# Design review: a nanobody against an AsnC/Lrp domain protein

The target is a transcription regulator AsnC/Lrp ligand binding domain-containing protein from Paracoccaceae.

Target sequence: MRCVFVQFRCQPGKTYNVANDIYDREVVSELYSTSGEYDLIAKIYIPEDADVGHWLTEKLFDIPGISRTLTTMTFRAF

Starting nanobody, numbered sequentially along the chain: QVQLQESGGGLVQAGGSLRLSCAASGTIYISDRMGWYRQAPGKEREFVAAIFGNGIAGYADSVKGRFTISRDNAKNTVYLQMNSLKPEDTAVYYCAVSKLGSGPKPNKKYWGQGTQVTVSS

Co-folded model of the target and the binder:
Amino acid sequence: MRCVFVQFRCQPGKTYNVANDIYDREVVSELYSTSGEYDLIAKIYIPEDADVGHWLTEKLFDIPGISRTLTTMTFRAF
Amino acid sequence: QVQLQESGGGLVQAGGSLRLSCAASGTIYISDRMGWYRQAPGKEREFVAAIFGNGIAGYADSVKGRFTISRDNAKNTVYLQMNSLKPEDTAVYYCAVSKLGSGPKPNKKYWGQGTQVTVSS
């Protein structure tokens, strides 16, 4: 399993709707609201042999109300 | 595990009100989300409302201002007050609990059996 972090920028007033839809996909380990440029951050474990971009697009990125995303790959836990 | 029992559904005239209840058995943490979904005949199940144990709630646009979700943490019970009901609100209403994930395990949702709400014109 590969750990990635995905940040979501949501359309105004849509953050809770997007968060609920993310939960409905049952693919996140943790999900938080955040301050700054983005509104949500998700911690996600992806199969080692999966294409990360394709996997995220299939599982999450079709959710209405998302305006931007930022995916951060991880390499080592300390 | 978590078992969910809905009650309060029925037949009501347009403009009327109903109050749904859902009692959960098993362990429900304040961080767990409790909520309501609905499914009309021939349609996909859709989100209605959800609430955390700290009282933060979210609503679908179609029910904002008419429906109110609340939660009694001591009784592990979530309520949906439905006012100004329309024929379009006719559906089976499902209670759900969303438990957070842990490490590589994703979050998981548990469902009730559903309760029928019918709004006549």
């Amino acid at each position: 399993m590969r750990c990635v972090f995905v940040q979501f920028r949501c359309q105004p007033g849509k953050t809770y709707n997007v968060a609920n839809d993310i939960y409905d996909r049952e693919v996140v380990s943790e999900l938080y609201s955040t301050s700054g440029e983005y509104d949500l951050i998700a911690k996600i474990y992806i199969p080692e042999d999966a294409d990360v971009g394709h996997w995220l697009t299939e599982k999450l990125f079709d959710i209405p109300g998302i305006s931007r995303t930022l995916t951060t790959m991880t390499f080592r836990a300390f | 595990q978590v078992q969910l029992q809905e009650s309060g559904g029925g037949l009501v005239q347009a403009g009327g009100s109903l109050r749904l209840s859902c009692a959960a058995s098993g362990t429900i943490y304040i961080s767990d989300r409790m909520g309501w979904y609905r499914q009309a005949p021939g349609k996909e199940r859709e989100f209605v409302a959800a609430i955390f144990g700290n009282g933060i709630a979210g609503y679908a646009d179609s029910v904002k201002g008419r429906f109110t979700i609340s939660r009694d943490n001591a009784k592990n019970t979530v309520y949906l007050q439905m006012n100004s009901l329309k024929p379009e609100d006719t559906a089976v209403y499902y209670c759900a609990v969303s438990k957070l994930g842990s490490g590589p395990k994703p979050n998981k949702k548990y469902w009730g059996q559903g309760t029928q709400v019918t709004v006549s014109s």

All structures and binding effects here are computed predictions, not measurements.

## Arg33→Lys, Tyr59→His and Gly103→Val

Carrying Arg33→Lys, Tyr59→His and Gly103→Val, the nanobody forms a complex predicted to be less stable than that of the starting design, which remains the current lead. Originally, binder Arg33 rests against target Tyr23, binder Tyr59 grazes target Asn17, and the backbone of binder Gly103 hydrogen-bonds to target Ser29. The variant cannot be placed reliably on the target, and no single change can be blamed.

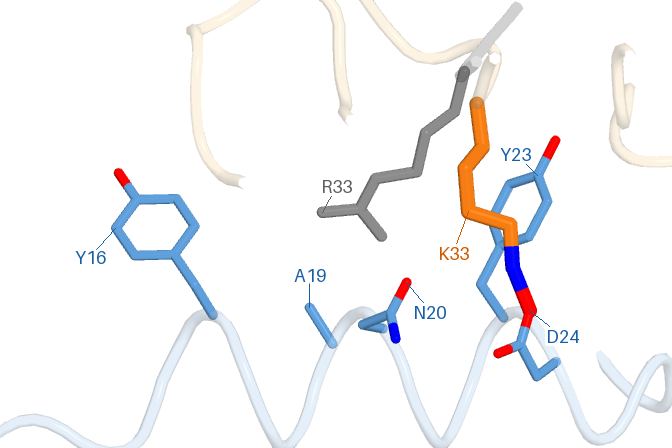
Arg33→Lys near target Tyr16, Asn20, Tyr23 and Asp24, with the old side chain gray, the new one orange and target residues blue. Here and below, any dashes link polar atoms that lie close in one sampled model; the text goes by what most predictions agree on, which may be fewer bonds.

## Gly58→Leu

For Gly58→Leu, the predicted outcome is a large gain of affinity. Glycine at this CDR2 position makes no lasting contact, whereas leucine lies against Tyr16, Asn17 and Asn20 on the target's helix. Binder Phe52 also gains contact with target Tyr16 and Asn20, and binder Asn54 hydrogen-bonds to that tyrosine. Leucine probably fills an empty space and helps seat its neighbors. This variant becomes the current lead.

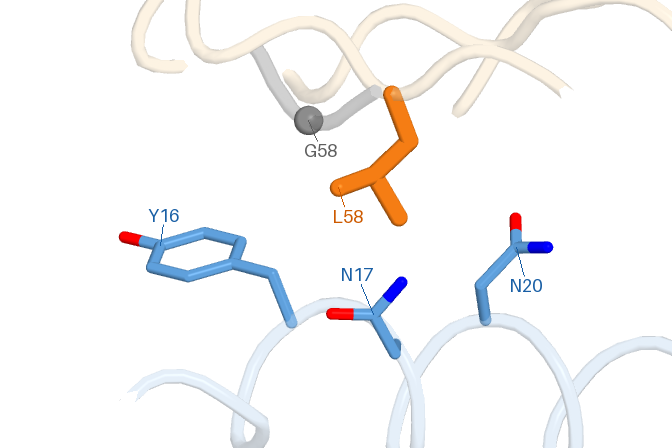
Gly58→Leu with target Tyr16, Asn17 and Asn20.

## Gly103→Asp

My read of the prediction for Gly103→Asp is a loss in affinity against the current lead. In CDR3, aspartate replaces glycine's backbone hydrogen bond to target Ser29 with a side-chain bond, touches target Tyr45 and forms a salt bridge with target Lys43. It also sits close to the negatively charged target Glu30. Repulsion, or the loss of glycine's backbone freedom, may outweigh the added contacts.

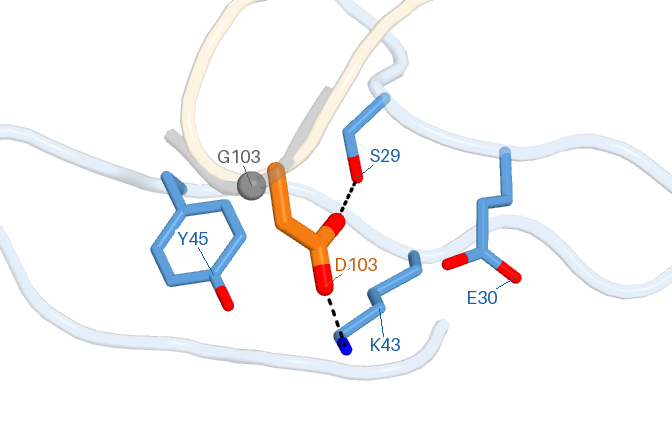
Gly103→Asp with target Ser29, Glu30, Lys43 and Tyr45.

## Asn107→Gln

The thing to know about Asn107→Gln is that it is predicted to weaken the interaction. This CDR3 asparagine hydrogen-bonds through its side chain to the backbone of target Tyr23, Val27 and Val28. Glutamine keeps the main-chain pairing with target Val28 but loses those side-chain bonds, and binder Tyr37 no longer leans on target Asp24. The extra methylene probably carries the amide out of register.

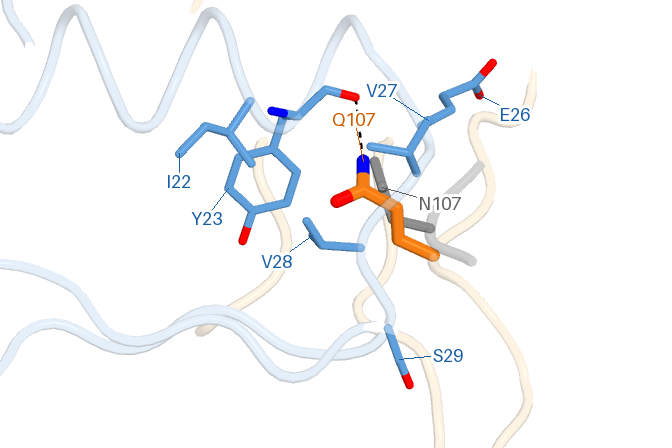
Asn107→Gln with target Tyr23 and Glu26 through Ser29.

## Leu58→Pro, Pro104→Leu and Asn107→Leu

The variant with Leu58→Pro, Pro104→Leu and Asn107→Leu is expected to bind far less tightly than the current lead. Binder Pro58 does not reach target Asn17, and binder Phe52 and Asn54 let go of target Tyr16. In CDR3, Leu104 adds contact with target Met1, but Leu107 cannot make asparagine's side-chain bonds, and Gly101 loses its backbone bond to target Ser29. Both loops are disturbed, so the cost may be shared.

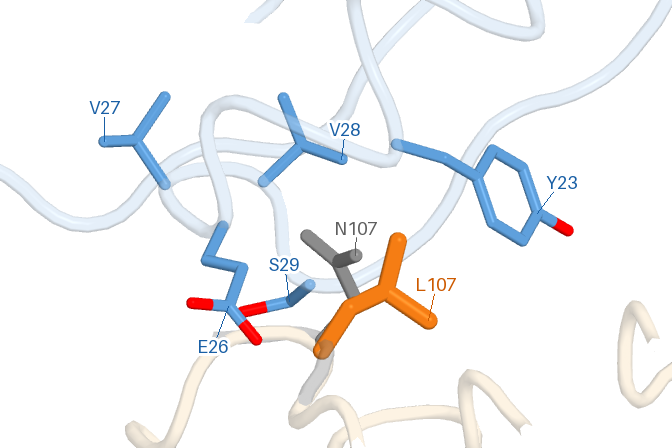
Asn107→Leu with target Tyr23 and Glu26 through Ser29.

## Pro104→Val

With Pro104→Val, the modelled complex appears less stable than that of the current lead. Valine keeps proline's contact with target Tyr45 and adds target Met1, so the contacts do not explain the loss. Proline's ring restricts the backbone and may hold CDR3 in a useful shape.

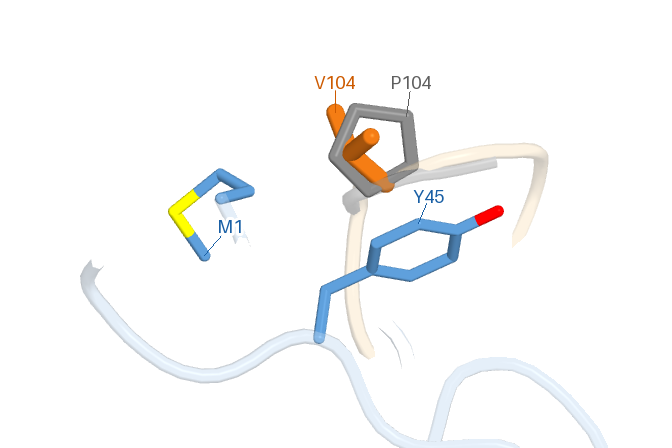
Pro104→Val with target Met1 and Tyr45.

## Pro104→Ile

For Pro104→Ile, the prediction is a large loss of affinity. Isoleucine still meets target Tyr45, as proline does. Like valine, it branches close to the backbone and lacks the ring, which again suggests that loop shape matters more here than hydrophobic bulk.

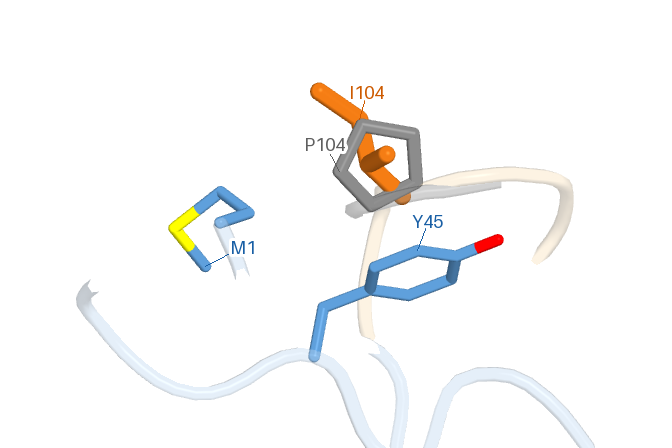
Pro104→Ile with target Met1 and Tyr45.

## Gly103→Trp

My read on Gly103→Trp is a large predicted loss in affinity. Glycine lies near enough to target Ser29 to bond through its backbone, while the tryptophan variant has no dependable binding arrangement. There are no new contacts to inspect, but a bulky indole plausibly blocks that close approach.

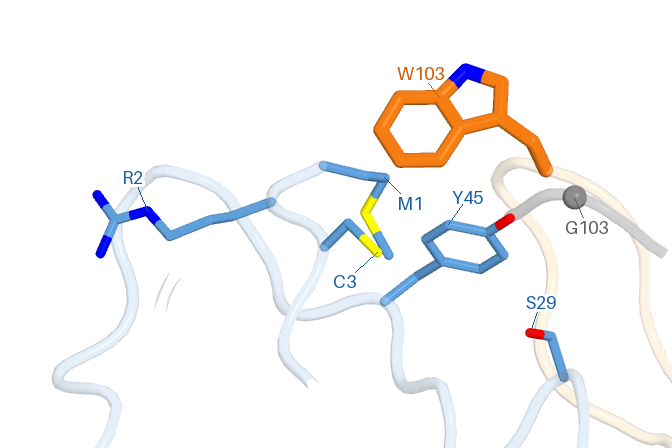
Gly103→Trp with target Met1, Arg2, Cys3, Ser29 and Tyr45.

## Phe52→Tyr

What matters about Phe52→Tyr is that it greatly weakens the computed interaction. In CDR2, phenylalanine nestles among target Tyr16, Ala19, Asn20 and Tyr23. Tyrosine hydrogen-bonds to the backbone of target Tyr16 and Asn20 but stays packed only against the former. The added hydroxyl seems to displace the ring from a snug site, and the new bonds do not appear to repay that.

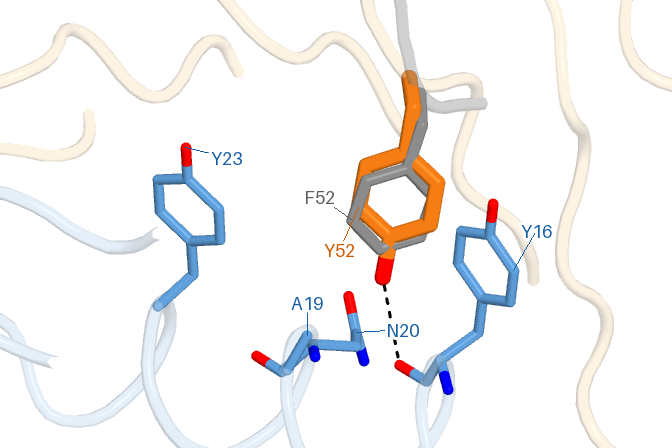
Phe52→Tyr with target Tyr16, Ala19, Asn20 and Tyr23.

## Asn107→Leu

The Asn107→Leu variant is predicted to bind less tightly than the current lead. Leucine touches target Tyr23 and Val28 and preserves the main-chain pairing, but it has no amide to offer the target backbone. New contacts from binder Arg33, Ser98 and Lys105 do not make up the difference. Since leucine and asparagine are similar in shape, lost polarity is the likely cause.

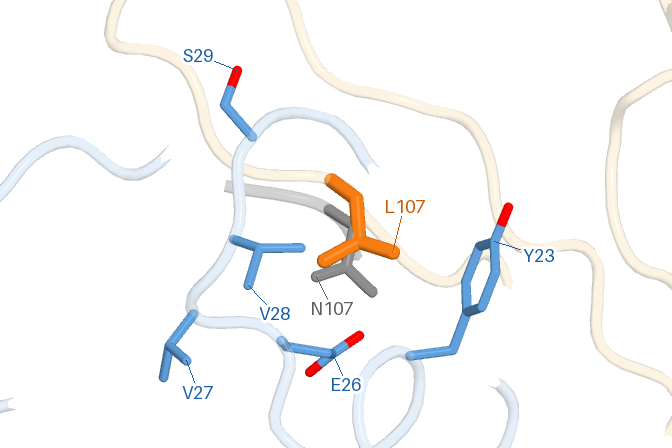
Asn107→Leu beside target Tyr23, Glu26, Val27 and Val28.

## Asn54→Arg, Gly101→Pro and Asn107→Ser

Carrying Asn54→Arg, Gly101→Pro and Asn107→Ser, the modelled complex appears about as stable as that of the current lead, which stays in place. Binder Arg54 gives up the hydrogen bond to target Tyr16, and binder Pro101 rests against target Ser29 in place of a backbone bond. Binder Ser107 keeps only the main-chain pairing with target Val28.

Meanwhile, binder Ser31 and Arg33 gain hydrogen bonds to target Tyr23 and Asn20, respectively. These gains or a stiffer CDR3 may offset the losses, or a small polar serine may fit more easily than glutamine or leucine. The effects cannot be separated.

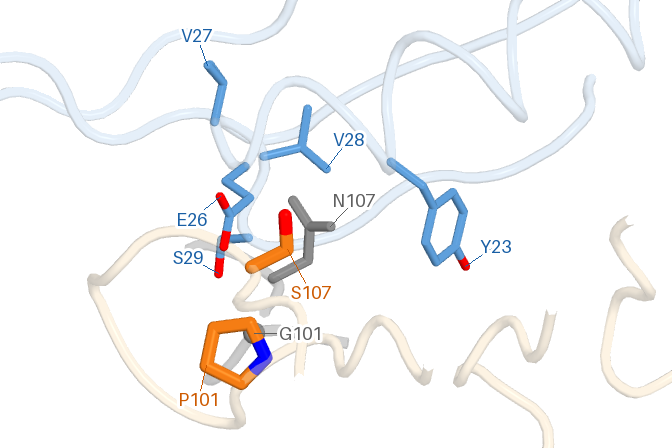
Asn107→Ser and Gly101→Pro with target Tyr23 and Glu26 through Ser29.

## Ser98→Thr

For Ser98→Thr, the predicted outcome is a gain of affinity. Serine at this CDR3 position has no consistent contact, while threonine reaches target Tyr23. Its added methyl group probably covers more of the aromatic ring without sacrificing the hydroxyl. The change joins Leu58 in the current lead.

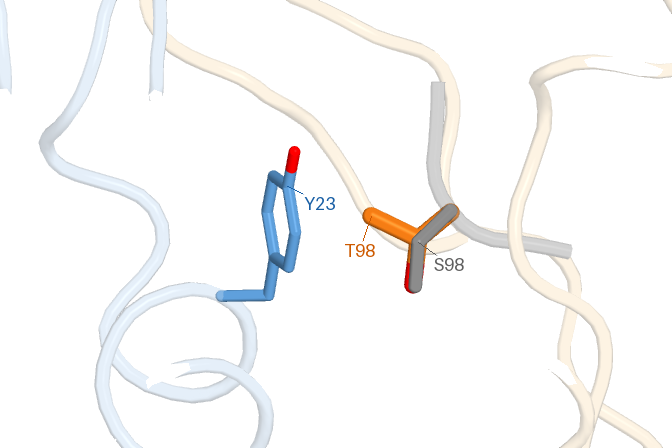
Ser98→Thr with target Tyr23.

## Arg33→Tyr, Pro104→Leu and Pro106→Ala

I read Arg33→Tyr, Pro104→Leu and Pro106→Ala as a large loss in predicted affinity. In the current lead, Arg33 hydrogen-bonds to target Asn20, lies against target Tyr23 and forms a salt bridge with target Asp24. Binder Pro104 and Pro106 touch target Tyr45 and Val27, respectively. No trustworthy placement emerges for the variant. Removing the positive charge and loosening CDR3 could both contribute.

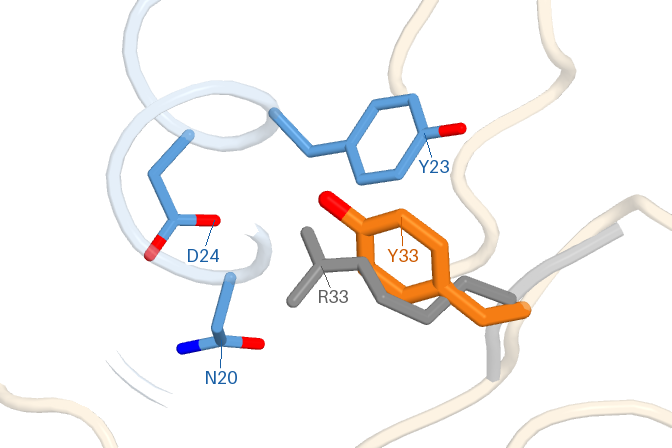
Arg33→Tyr, overlaid on the earlier design's pose, with target Asn20, Tyr23 and Asp24.

## Ile56→Gly

The thing to know about Ile56→Gly is that it leaves the predicted interaction about the same. This CDR2 isoleucine sits against target Tyr16, which glycine only brushes. The contact seems dispensable, perhaps because binder Phe52 and Leu58 already cover that tyrosine. The current lead keeps isoleucine.

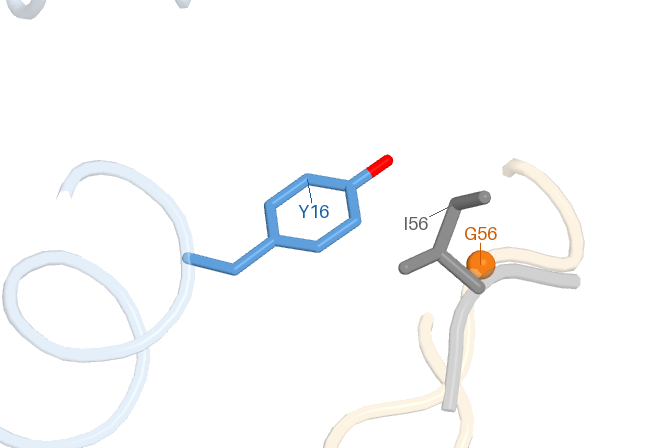
Ile56→Gly with target Tyr16.

## Ile56→Leu, Gly103→Ala and Lys105→Thr

The variant with Ile56→Leu, Gly103→Ala and Lys105→Thr is computed to bind far less tightly than the current lead. Binder Leu56 maintains contact with target Tyr16. Binder Ala103 touches target Tyr45 but loses the backbone bond to target Ser29. Binder Thr105 now bonds to that serine, which lysine only skimmed. These modest shifts do not explain so large a loss. Earlier variants make the glycine replacement a suspect, though it is not isolated here.

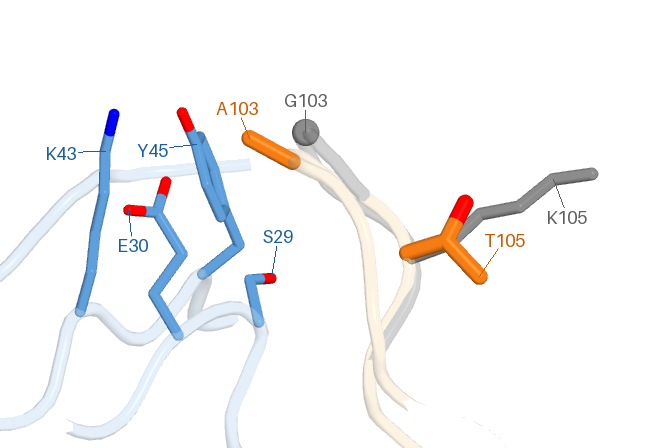
Gly103→Ala and Lys105→Thr with target Ser29, Glu30, Lys43 and Tyr45.

## Ser31→Ile, Asn54→Gly and Ile56→Met

With Ser31→Ile, Asn54→Gly and Ile56→Met, the modelled complex appears more stable than that of the current lead. Position 31 in CDR1 makes no sustained contact before or after. Binder Gly54 drops the hydrogen bond to target Tyr16, while binder Met56 lies against that residue as isoleucine did.

Elsewhere, binder Asp32 gains a hydrogen bond to target Tyr23 and binder Arg33 settles against target Asn20, although binder Lys109 loses its packing with target Asp24. The benefit may therefore be an indirect adjustment of the loops, with no single change identifiable as the cause. All three are carried into the current lead.

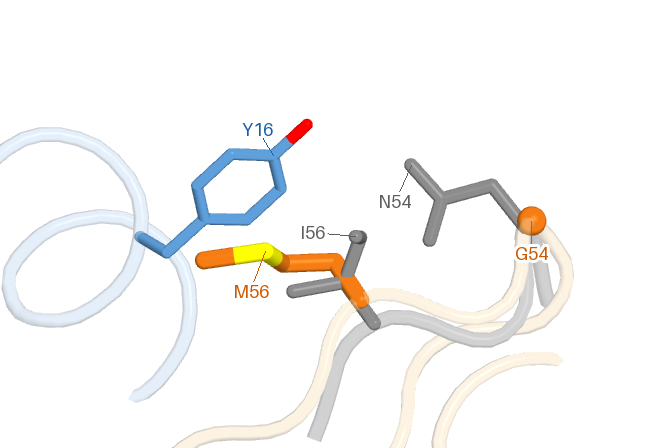
Ile56→Met and Asn54→Gly with target Tyr16.

## Gly101→Asp

For Gly101→Asp, the prediction is a large loss of affinity. In the current lead this CDR3 glycine only grazes target Val28 and Ser29, and aspartate likewise makes little contact with the serine. Binder Asp32 loses its hydrogen bond to target Tyr23. The local contacts explain little, but a charge with no partner may be costly this near the interface.

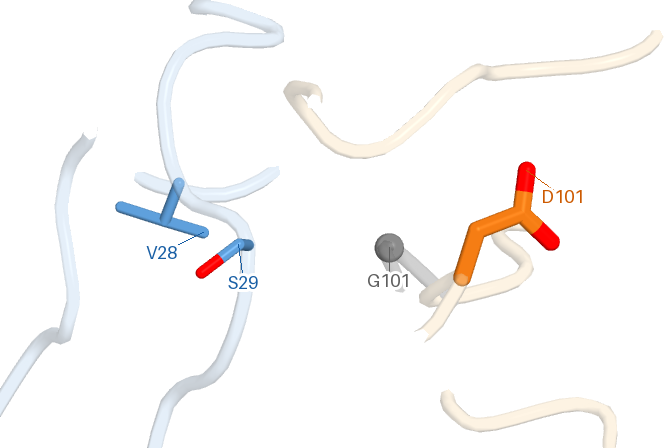
Gly101→Asp with target Val28 and Ser29.

## Pro106→Asn

My read on Pro106→Asn is a large loss in expected affinity. Proline rests on target Val27, while asparagine also reaches target Val28 and Tyr45 and hydrogen-bonds to the target backbone. However, binder Gly103 loses its bond to target Ser29, and binder Arg33 and Asn107 lose packing against target Asn20 and Tyr23, respectively. The richer local contacts probably come at the expense of the loop's overall fit.

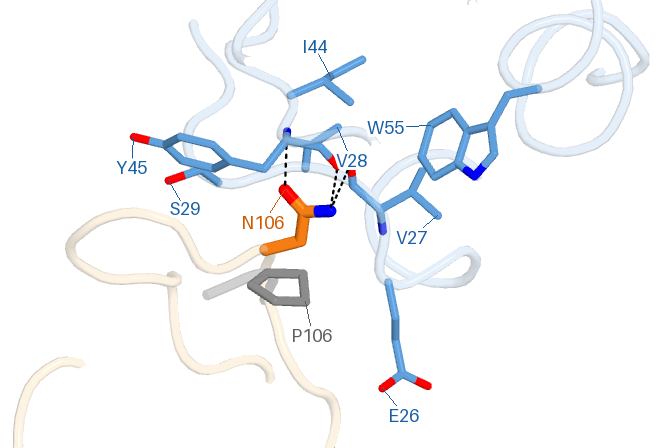
Pro106→Asn with target Val27, Val28, Ser29 and Tyr45.

## The final design

The best design overall carries Ser31→Ile, Asn54→Gly, Ile56→Met, Gly58→Leu and Ser98→Thr. It is predicted to bind far more tightly than the starting nanobody, and its interface is modelled with confidence.

Final sequence: QVQLQESGGGLVQAGGSLRLSCAASGTIYIIDRMGWYRQAPGKEREFVAAIFGGGMALYADSVKGRFTISRDNAKNTVYLQMNSLKPEDTAVYYCAVTKLGSGPKPNKKYWGQGTQVTVSS

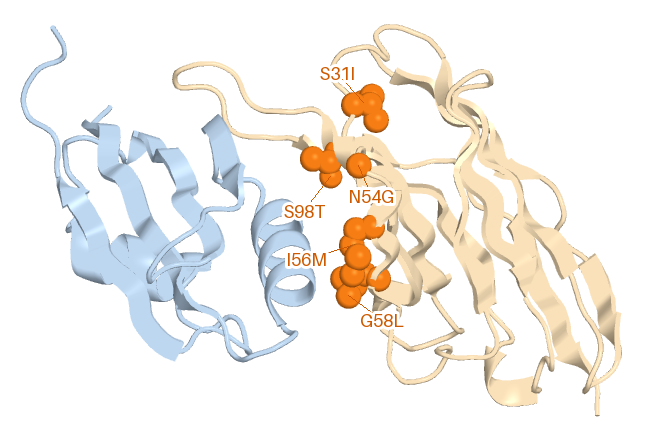
The final complex, with the target pale blue, the binder pale orange and side chains that differ from the start as orange spheres.

## What this target wants from a binder

Along the target helix from Tyr16 to Asp24, the predictions favor close nonpolar packing from binder Phe52, Leu58 and the small branched Thr98. Both gains traceable to a single change put carbon against this helix from a position with no steady contact. Binder Phe47 and Leu100 add packing, and binder Asp32 and Tyr37 add hydrogen bonds, though none of these is varied. The positive binder Arg33 and Lys109 pair with target Asp24. Binder positions 54 and 56 look more forgiving.

Along target Glu26 to Ser29 and at target Tyr45, the predictions favor preserving CDR3, with glycine at 103 and proline at 104 and 106. Binder position 107 suits asparagine, whose short amide reaches the target backbone. Serine there is tolerated in the one combination tried.

The predictions argue against a hydroxyl on binder Phe52, aspartate at 101, a side chain at 103, and glutamine or leucine at 107. They also caution against trading either CDR3 proline for extra contacts, since a residue can touch more of this target while predicted affinity falls.